# Shaping a helical minibinder against a MarR family regulator

A site that mixes hydrophobic side chains, exposed loop backbone and charges of both signs poses a difficult chemical problem: a binder must cover the nonpolar surface without leaving polar groups stranded from water. The site considered here belongs to a DNA-binding MarR family transcriptional regulator from Verrucomicrobiaceae. All structures and binding effects below are computed predictions, not experimental measurements.

Target sequence: MGADLCDLMFRLPEGAEREPLPEGLTRYTGFLVAKAHQRIWTLFSDECKKLGIDVHCGGVLWLLGEEGSMSQQQLGRKLRIDRTTMVKMVDALEKGKLARRKDHPEDRRVYLVEITPAGRKVLAALQKVGDQMEKKLLIGFTEDERILIRRALLALAG

Starting 85-residue minibinder: MSAEEKYERLLDLMEEANSYLERVGKAMERKGAPEAAQEDLRKMARIFRRYAQYKALVAPEASEEEILRVEIFIAMLKEMLREVQ

The predicted pose of the binder on its target:
Amino acid sequence: MGADLCDLMFRLPEGAEREPLPEGLTRYTGFLVAKAHQRIWTLFSDECKKLGIDVHCGGVLWLLGEEGSMSQQQLGRKLRIDRTTMVKMVDALEKGKLARRKDHPEDRRVYLVEITPAGRKVLAALQKVGDQMEKKLLIGFTEDERILIRRALLALAG
Amino acid sequence: MSAEEKYERLLDLMEEANSYLERVGKAMERKGAPEAAQEDLRKMARIFRRYAQYKALVAPEASEEEILRVEIFIAMLKEMLREVQ
């Protein structure tokens, strides 16, 4: 049988398989999403750590690099991040010299957040890791399956 | 071939193998192949997916033996596709 030969050809090393997820919980989409997120985040974070990069503020850097400077309020709205968390993220980026606050040209009571040259270097590295990870995350799935998976996740994220 | 080049080669080969698995499956369905043969292919696909996920996400390295094994698997899938069509 072809499957029997395939099993011999592609046997995983002893001890390589992870403890199965609890069967009673795997029928719940929310549990599966949480566990998938946990694993994907760990894999991405570990790759970034090899480069000396902390990924927690990566979405803010991504948005600033792609769309240019904007207020903390705009960042929070676009990334669906609450005000208090956004302030902390921008503070961390500023402390790390990856972003800075500057006066809004039309309203001095509002600060614009802009990416720095150092921030652009980190963003480029994060993008490279992200692209490499994307190539690997859904390996073994067909193109139709990949489209459906992404569509479903986007719908759930709202 | 460097370690990086071997690994990238393996990733490309695994994507190619998945493409052929899908093509054989669709051809079997269109031609009305016996259900036992279709189930056997689905088992092959599940086994290979498990392996590909392991290599892509857990063990990101490749030996020449692993590369050759996937190349052989692709050759087998090509022959299966020719026979079904």
């Amino acid at each position: 049988m072809g499957a029997d030969l395939c099993d011999l050809m592609f046997r995983l090393p002893e001890g390589a398989e992870r403890e199965p997820l609890p069967e009673g919980l795997t029928r719940y989409t929310g549990f599966l999403v949480a566990k998938a997120h946990q694993r994907i985040w760990t894999l991405f974070s570990d790759e970034c750590k090899k480069l000396g990069i902390d990924v927690h503020c990566g979405g803010v850097l991504w948005l600033l690099g792609e769309e240019g400077s904007m207020s903390q309020q705009q960042l929070g709205r676009k990334l669906r991040i609450d005000r208090t968390t956004m302030v902390k993220m921008v503070d961390a980026l500023e402390k790390g010299k990856l972003a800075r606050r500057k006066d809004h040209p039309e309203d001095r009571r509002v600060y614009l957040v802009e990416i720095t040259p150092a921030g652009r270097k980190v963003l480029a590295a994060l993008q490279k890791v992200g692209d490499q990870m994307e190539k690997k995350l859904l390996i073994g799935f067909t193109e139709d399956e990949r489209i459906l998976i992404r569509r479903a996740l986007l719908a759930l994220a709202g | 071939m460097s370690a990086e080049e071997k690994y990238e080669r393996l990733l490309d080969l695994m994507e190619e193998a998945n493409s052929y698995l899908e093509r054989v499956g669709k051809a079997m369905e269109r031609k009305g192949a016996p259900e036992a043969a279709q189930e056997d292919l689905r088992k092959m696909a599940r086994i290979f997916r498990r392996y590909a996920q392991y290599k892509a996400l857990v063990a990101p390295e490749a030996s020449e033996e692993e590369i050759l094994r996937v190349e052989i698997f692709i050759a087998m899938l090509k022959e299966m596709l020719r026979e079904v069509q």

The binder's first helix lies along target Lys136 to Arg146, its third meets the target's N-terminal helix, and its second spans both regions. Mutations are always in the binder, and target residues are identified as such. Each trial is compared with the working design, the best obtained up to that point.

## The central helix and its neighbours

If the binder takes on lysine in place of Ala56 and alanine in place of Val70, its engagement with the target is predicted to suffer. Ala56 rests against target Lys136 and Ile139, whereas the lysine finds no stable partner, and Ala70 only grazes target Phe10. The binder shifts, losing first-helix contacts with target Ile139, Gly140 and Arg146. A long, charged side chain may fit poorly at position 56, although the two mutations cannot be separated.

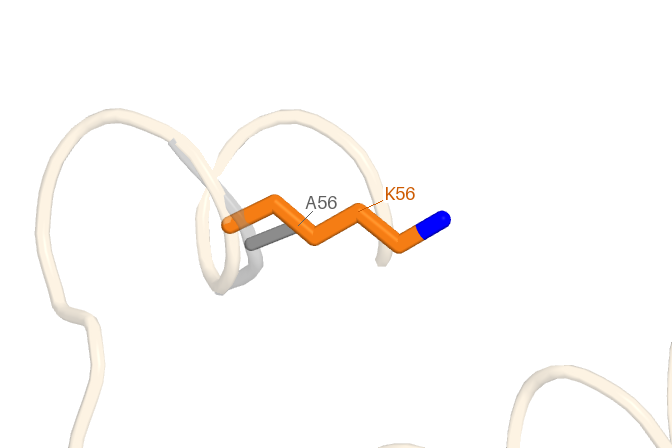
Lysine in place of Ala56, with the old binder laid onto the new pose; close-ups show old side chains in gray, new ones in orange and target residues in blue, though none is near enough to draw here. Here and below, any dashes link polar atoms that lie close in one sampled model; the text goes by what most predictions agree on, which may be fewer bonds.

Swapped into the working design, glycine in place of Ile47 and tyrosine in place of Phe48 impair predicted binding. Tyrosine still meets target Phe10, but glycine gives up the isoleucine's packing against target Ala3, Cys6 and Asp7. Removing that hydrophobic cover, with a residue that also favors helices poorly, is a plausible cause.

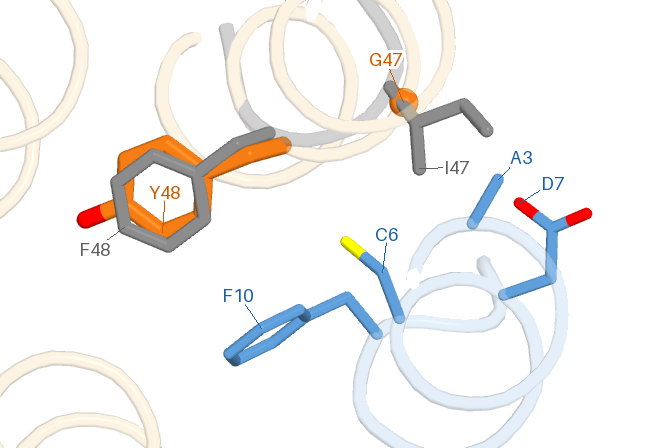
Glycine in place of Ile47 and tyrosine in place of Phe48, with target Ala3, Cys6, Asp7 and Phe10.

With leucine in place of Ala56 and asparagine in place of Arg69, the binder's modelled hold loosens. Previously, Ala56 lies against target Lys136 and Ile139, and Arg69 against target Met9. The variant cannot be placed reliably on the target, so its contacts offer no explanation.

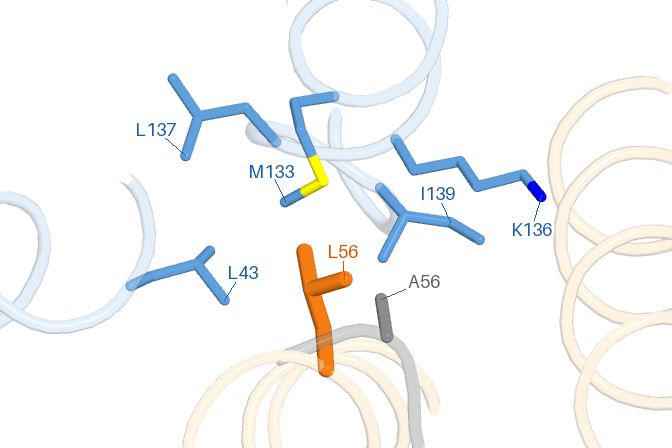
Leucine in place of Ala56, with target Leu43, Met133, Lys136, Leu137 and Ile139.

There is reason to expect that serine in place of Glu15 and leucine in place of Phe48 make binding neither stronger nor weaker. Serine forfeits the salt bridge to target Arg146 and most of the contact with target Ile139, which Leu11 now reaches. Leu48 still covers target Phe10, suggesting that an aromatic ring is unnecessary. The starting sequence remains the working design.

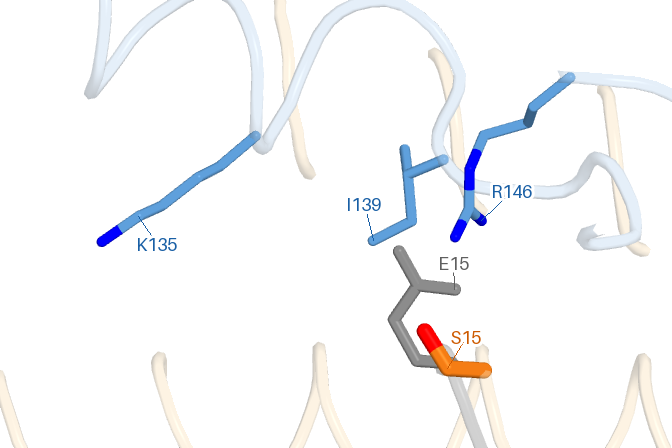
Serine in place of Glu15, with target Lys135, Ile139 and Arg146.

## Along the target's N-terminus

In the variant with aspartate in place of Glu4 and asparagine in place of Asp40, the predicted interaction is strengthened. Position 4 has no lasting target contact in either form. Asp40 hydrogen-bonds to the backbone of target Gly2 and Ala3, whereas Asn40 bonds to that of target Met1 and Ala3. Binder Met44, Met76 and Met80 now gather around target Met1. A neutral amide, able to donate and accept hydrogen bonds, may suit this backbone better, but its effect is not isolated. Both mutations are carried forward.

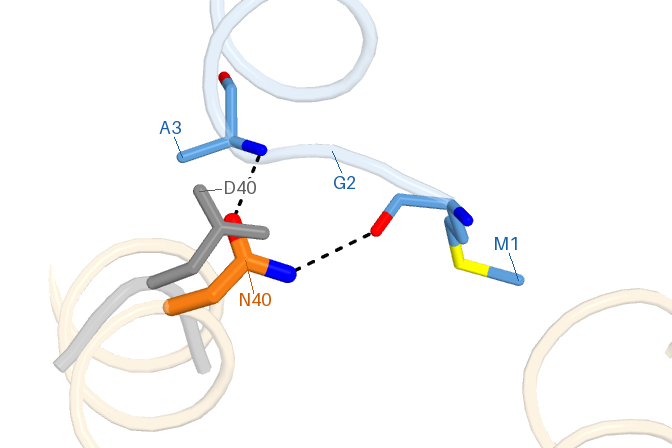
Asparagine in place of Asp40, with target Met1, Gly2 and Ala3.

Relative to the working design, leucine in place of Ile47 and methionine in place of Tyr51 are predicted to disfavor complex formation. Met51 keeps the contact with target Phe10, while Leu47 retains target Cys6 and Asp7 but loses target Ala3. Binder Met44 and Met76 also leave target Met1. Since both replacements are hydrophobic, shape probably matters at one or both positions.

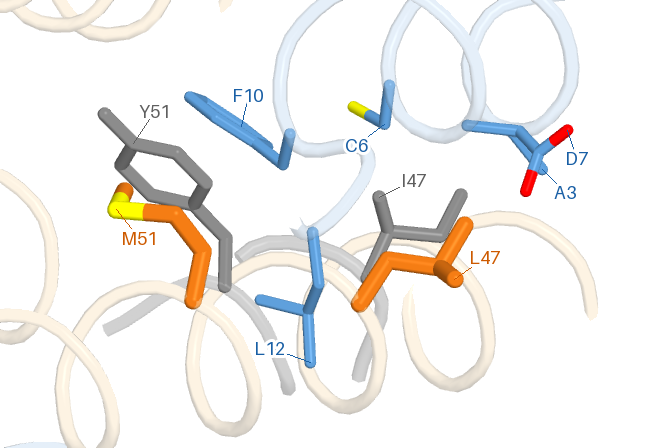
Leucine in place of Ile47 and methionine in place of Tyr51, with target Ala3, Cys6, Asp7, Phe10 and Leu12.

If the binder takes on phenylalanine in place of Arg69 and histidine in place of Met80, its engagement is expected to be preserved. Phenylalanine lies against target Met9 as arginine does, so nonpolar bulk may suffice there. His80 only brushes target Met1, and the salt bridge from Arg50 to target Asp7 disappears without evident net cost. Neither mutation is kept.

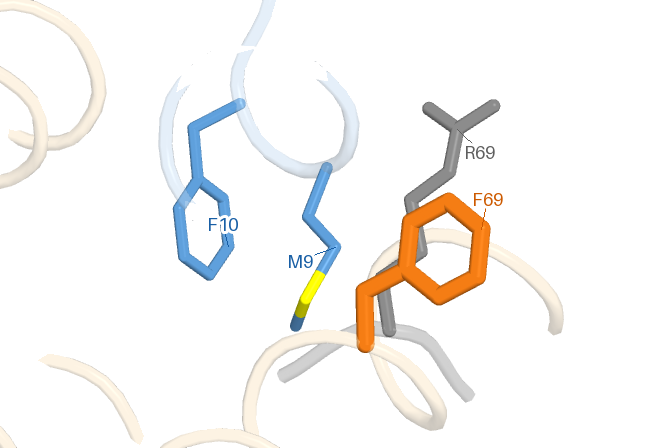
Phenylalanine in place of Arg69, with target Met9 and Phe10.

Introduced into the working design, valine in place of Ala56 and proline in place of Arg69 weaken computed binding. Valine still contacts target Lys136 and Ile139, but Gln53 loses its hydrogen bonds to the backbone of target Leu137 and Ile139. Proline scarcely reaches target Met9 and Phe10. Extra bulk at position 56, or distortion of the third helix by proline, could be responsible.

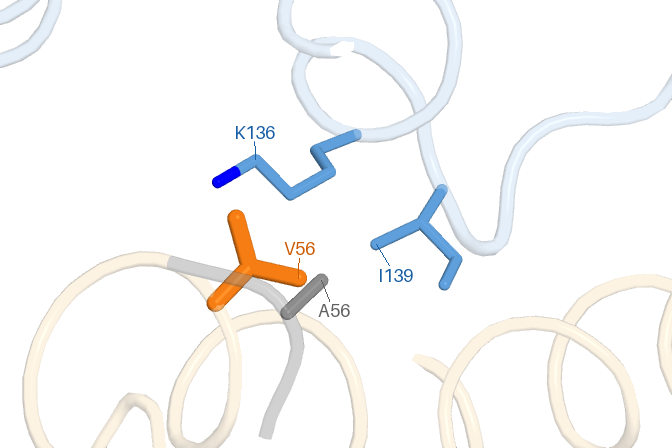
Valine in place of Ala56, with target Lys136 and Ile139.

## The target's Gly140 loop and Phe10 patch

With alanine in place of Glu15 and valine in place of Asn18, the predicted hold on the target tightens. Alanine gives up the contacts with target Ile139 and Arg146, while Leu11 gains target Ile139. Valine keeps target Gly140 and exchanges a hydrogen bond to the backbone of target Phe141 for packing against target Thr142. A compact nonpolar group may suit this loop, and alanine may steady the binder's helix. Both join the working design.

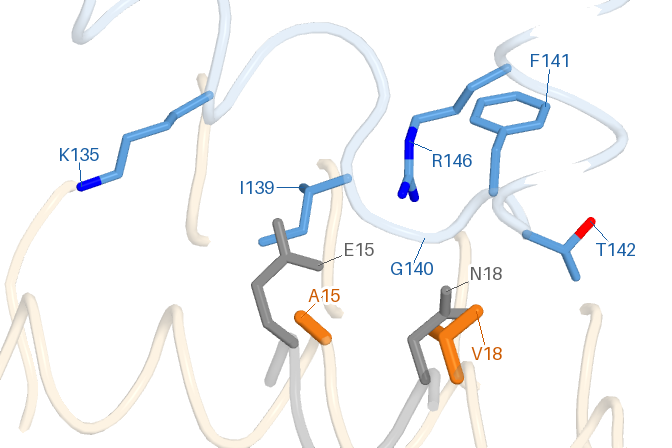
Valine in place of Asn18 and alanine in place of Glu15, with target Ile139, Gly140, Phe141, Thr142 and Arg146.

Histidine in place of Phe48 and methionine in place of Val70 can be expected to make binding weaker. Histidine loses hold of target Phe10, although Met70 now meets that ring more fully than valine does and Ile47 also reaches it. Given the earlier tolerance of leucine, position 48 may need a hydrophobic side chain whose loss its neighbours cannot make good.

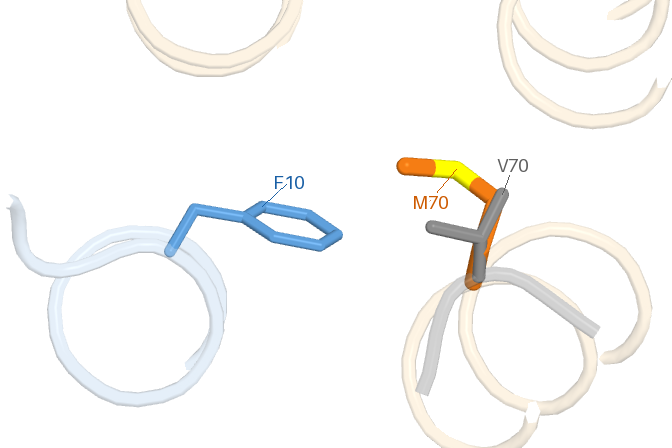
Methionine in place of Val70, with target Phe10.

In the variant with lysine in place of Arg49 and glycine in place of Ala56, the modelled interaction is preserved. Lysine stays against target Gly140 and Phe141, but lacks arginine's hydrogen bond to the loop backbone and its salt bridge to target Glu145. Glycine leaves target Ile139 and only skims target Lys136. Position 56 thus seems to tolerate shrinking better than growth. The working design is unchanged.

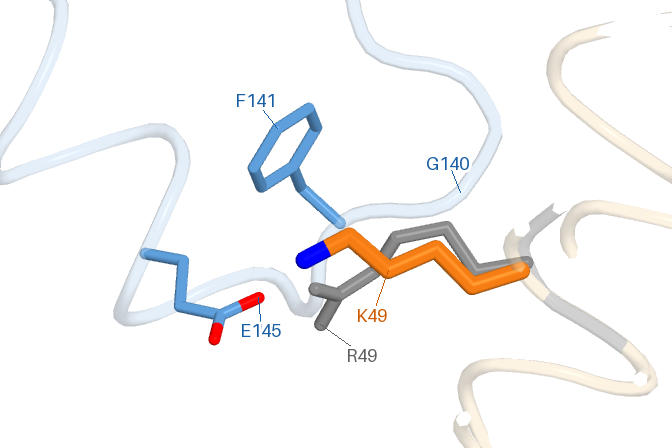
Lysine in place of Arg49, with target Gly140, Phe141 and Glu145.

## The charged rim and adjoining surfaces

Compared with the working design, aspartate in place of both Glu22 and Val58 is predicted to favor complex formation. Asp22 keeps the contact with target Thr142 without the glutamate's close approach to the like charge of target Asp144. Val58 hardly reaches target Arg39, whereas Asp58 forms salt bridges with target Arg18 and Arg39. Reduced repulsion and added attraction may each contribute, and both mutations are retained.

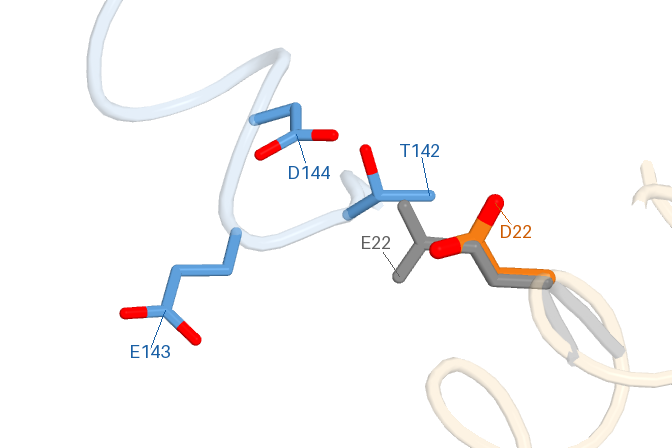
Aspartate in place of Glu22, with target Thr142, Glu143 and Asp144.

If the binder takes on aspartate in place of Leu11 and valine in place of Met76, its predicted engagement is impaired. Leucine nestles against target Lys135, Lys136 and Ile139, but aspartate makes only glancing contact there despite the nearby positive charges. Val76 keeps target Met1 and loses target Leu5. Asp12 also loses its salt bridge to target Lys135, and Ala56 its backbone hydrogen bond to target Lys136. Diminished hydrophobic packing at either mutated site could explain the decline.

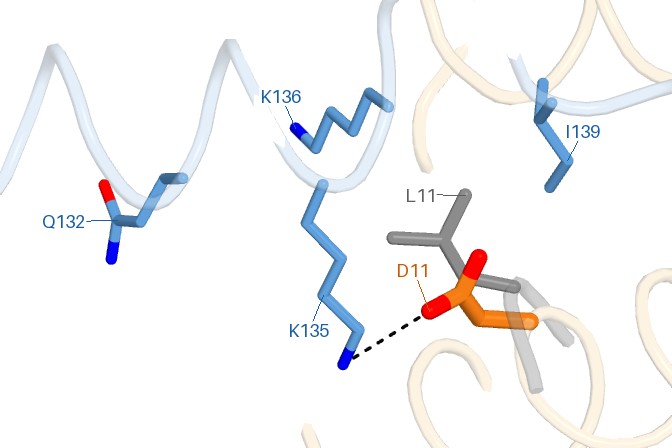
Aspartate in place of Leu11, with target Gln132, Lys135, Lys136 and Ile139.

Swapped into the working design, leucine in place of both Phe48 and Arg50 leaves computed binding about the same. Leu48 again covers target Phe10, and Phe73 gains target Met9. Leu50 has little contact with target Leu12 and cannot reproduce the salt bridges to target Asp7 and Glu17, which therefore appear dispensable. The pair is not adopted.

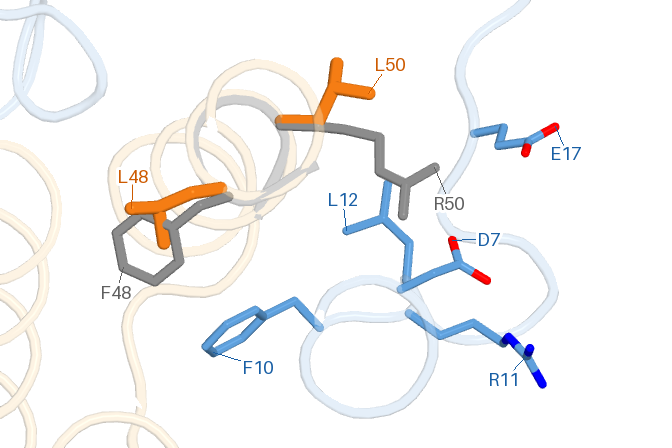
Leucine in place of Arg50 and Phe48, with target Asp7, Phe10, Arg11, Leu12 and Glu17.

With phenylalanine in place of Leu11 and asparagine in place of Tyr54, the binder's predicted hold loosens. Tyrosine spans target Leu12, Pro13 and Ala16, of which asparagine keeps only the first. Phe11 retains leucine's partners, yet Glu8 and Asp12 lose their salt bridges to target Lys135, and Ala56 its backbone hydrogen bond to target Lys136. The larger ring may disturb its neighbours, or the uncovered loop may carry the cost.

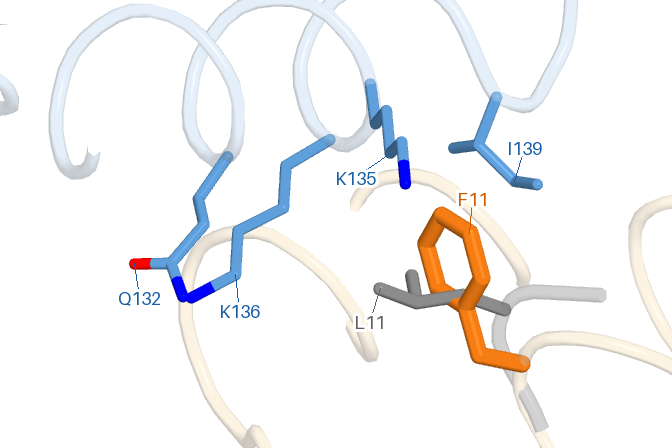
Phenylalanine in place of Leu11, with target Gln132, Lys135, Lys136 and Ile139.

## The interface as a whole

The best design carries Asp4, Ala15, Val18, Asp22, Asn40 and Asp58. It is predicted to bind far better than the starting design, and its interface is modelled with confidence.

Final sequence: MSADEKYERLLDLMAEAVSYLDRVGKAMERKGAPEAAQENLRKMARIFRRYAQYKALDAPEASEEEILRVEIFIAMLKEMLREVQ

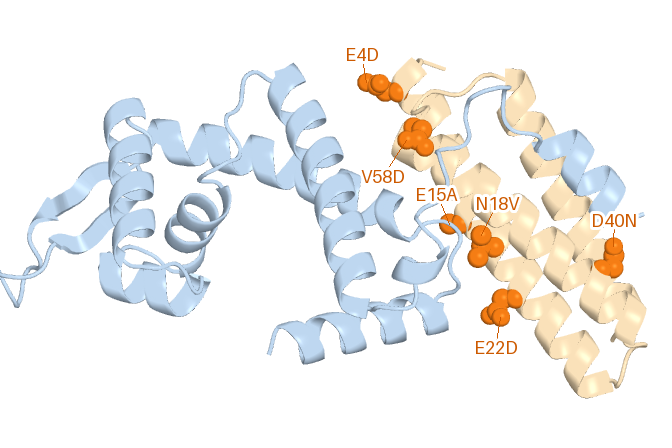
The final complex, with the target in pale blue, the binder in pale orange and side chains that differ from the start as orange spheres.

Because every trial pairs two mutations, preferences at single positions remain inferences. The predictions favor a well-fitted hydrophobic core: isoleucine at 47 on the target's N-terminal helix, phenylalanine or leucine at 48 and tyrosine at 51 on target Phe10, and tyrosine at 54 over target Pro13. Leucine at 11 suits the surface beside target Ile139, methionine at 76 reaches target Leu5, and a large side chain at 69 covers target Met9.

Around this core, they favor a neutral amide at 40 against the target's N-terminal backbone, alanine at 15 with valine at 18 along the target's Gly140 loop, a short side chain at 22 clear of target Asp144, and an acid at 58 facing target Arg18 and Arg39. Salt bridges from positions 15, 49 and 50 appear optional. The changes to avoid, on these predictions, are anything larger than alanine at 56, glycine at 47, proline at 69, and smaller polar replacements for the hydrophobic side chains at 11, 48 and 54.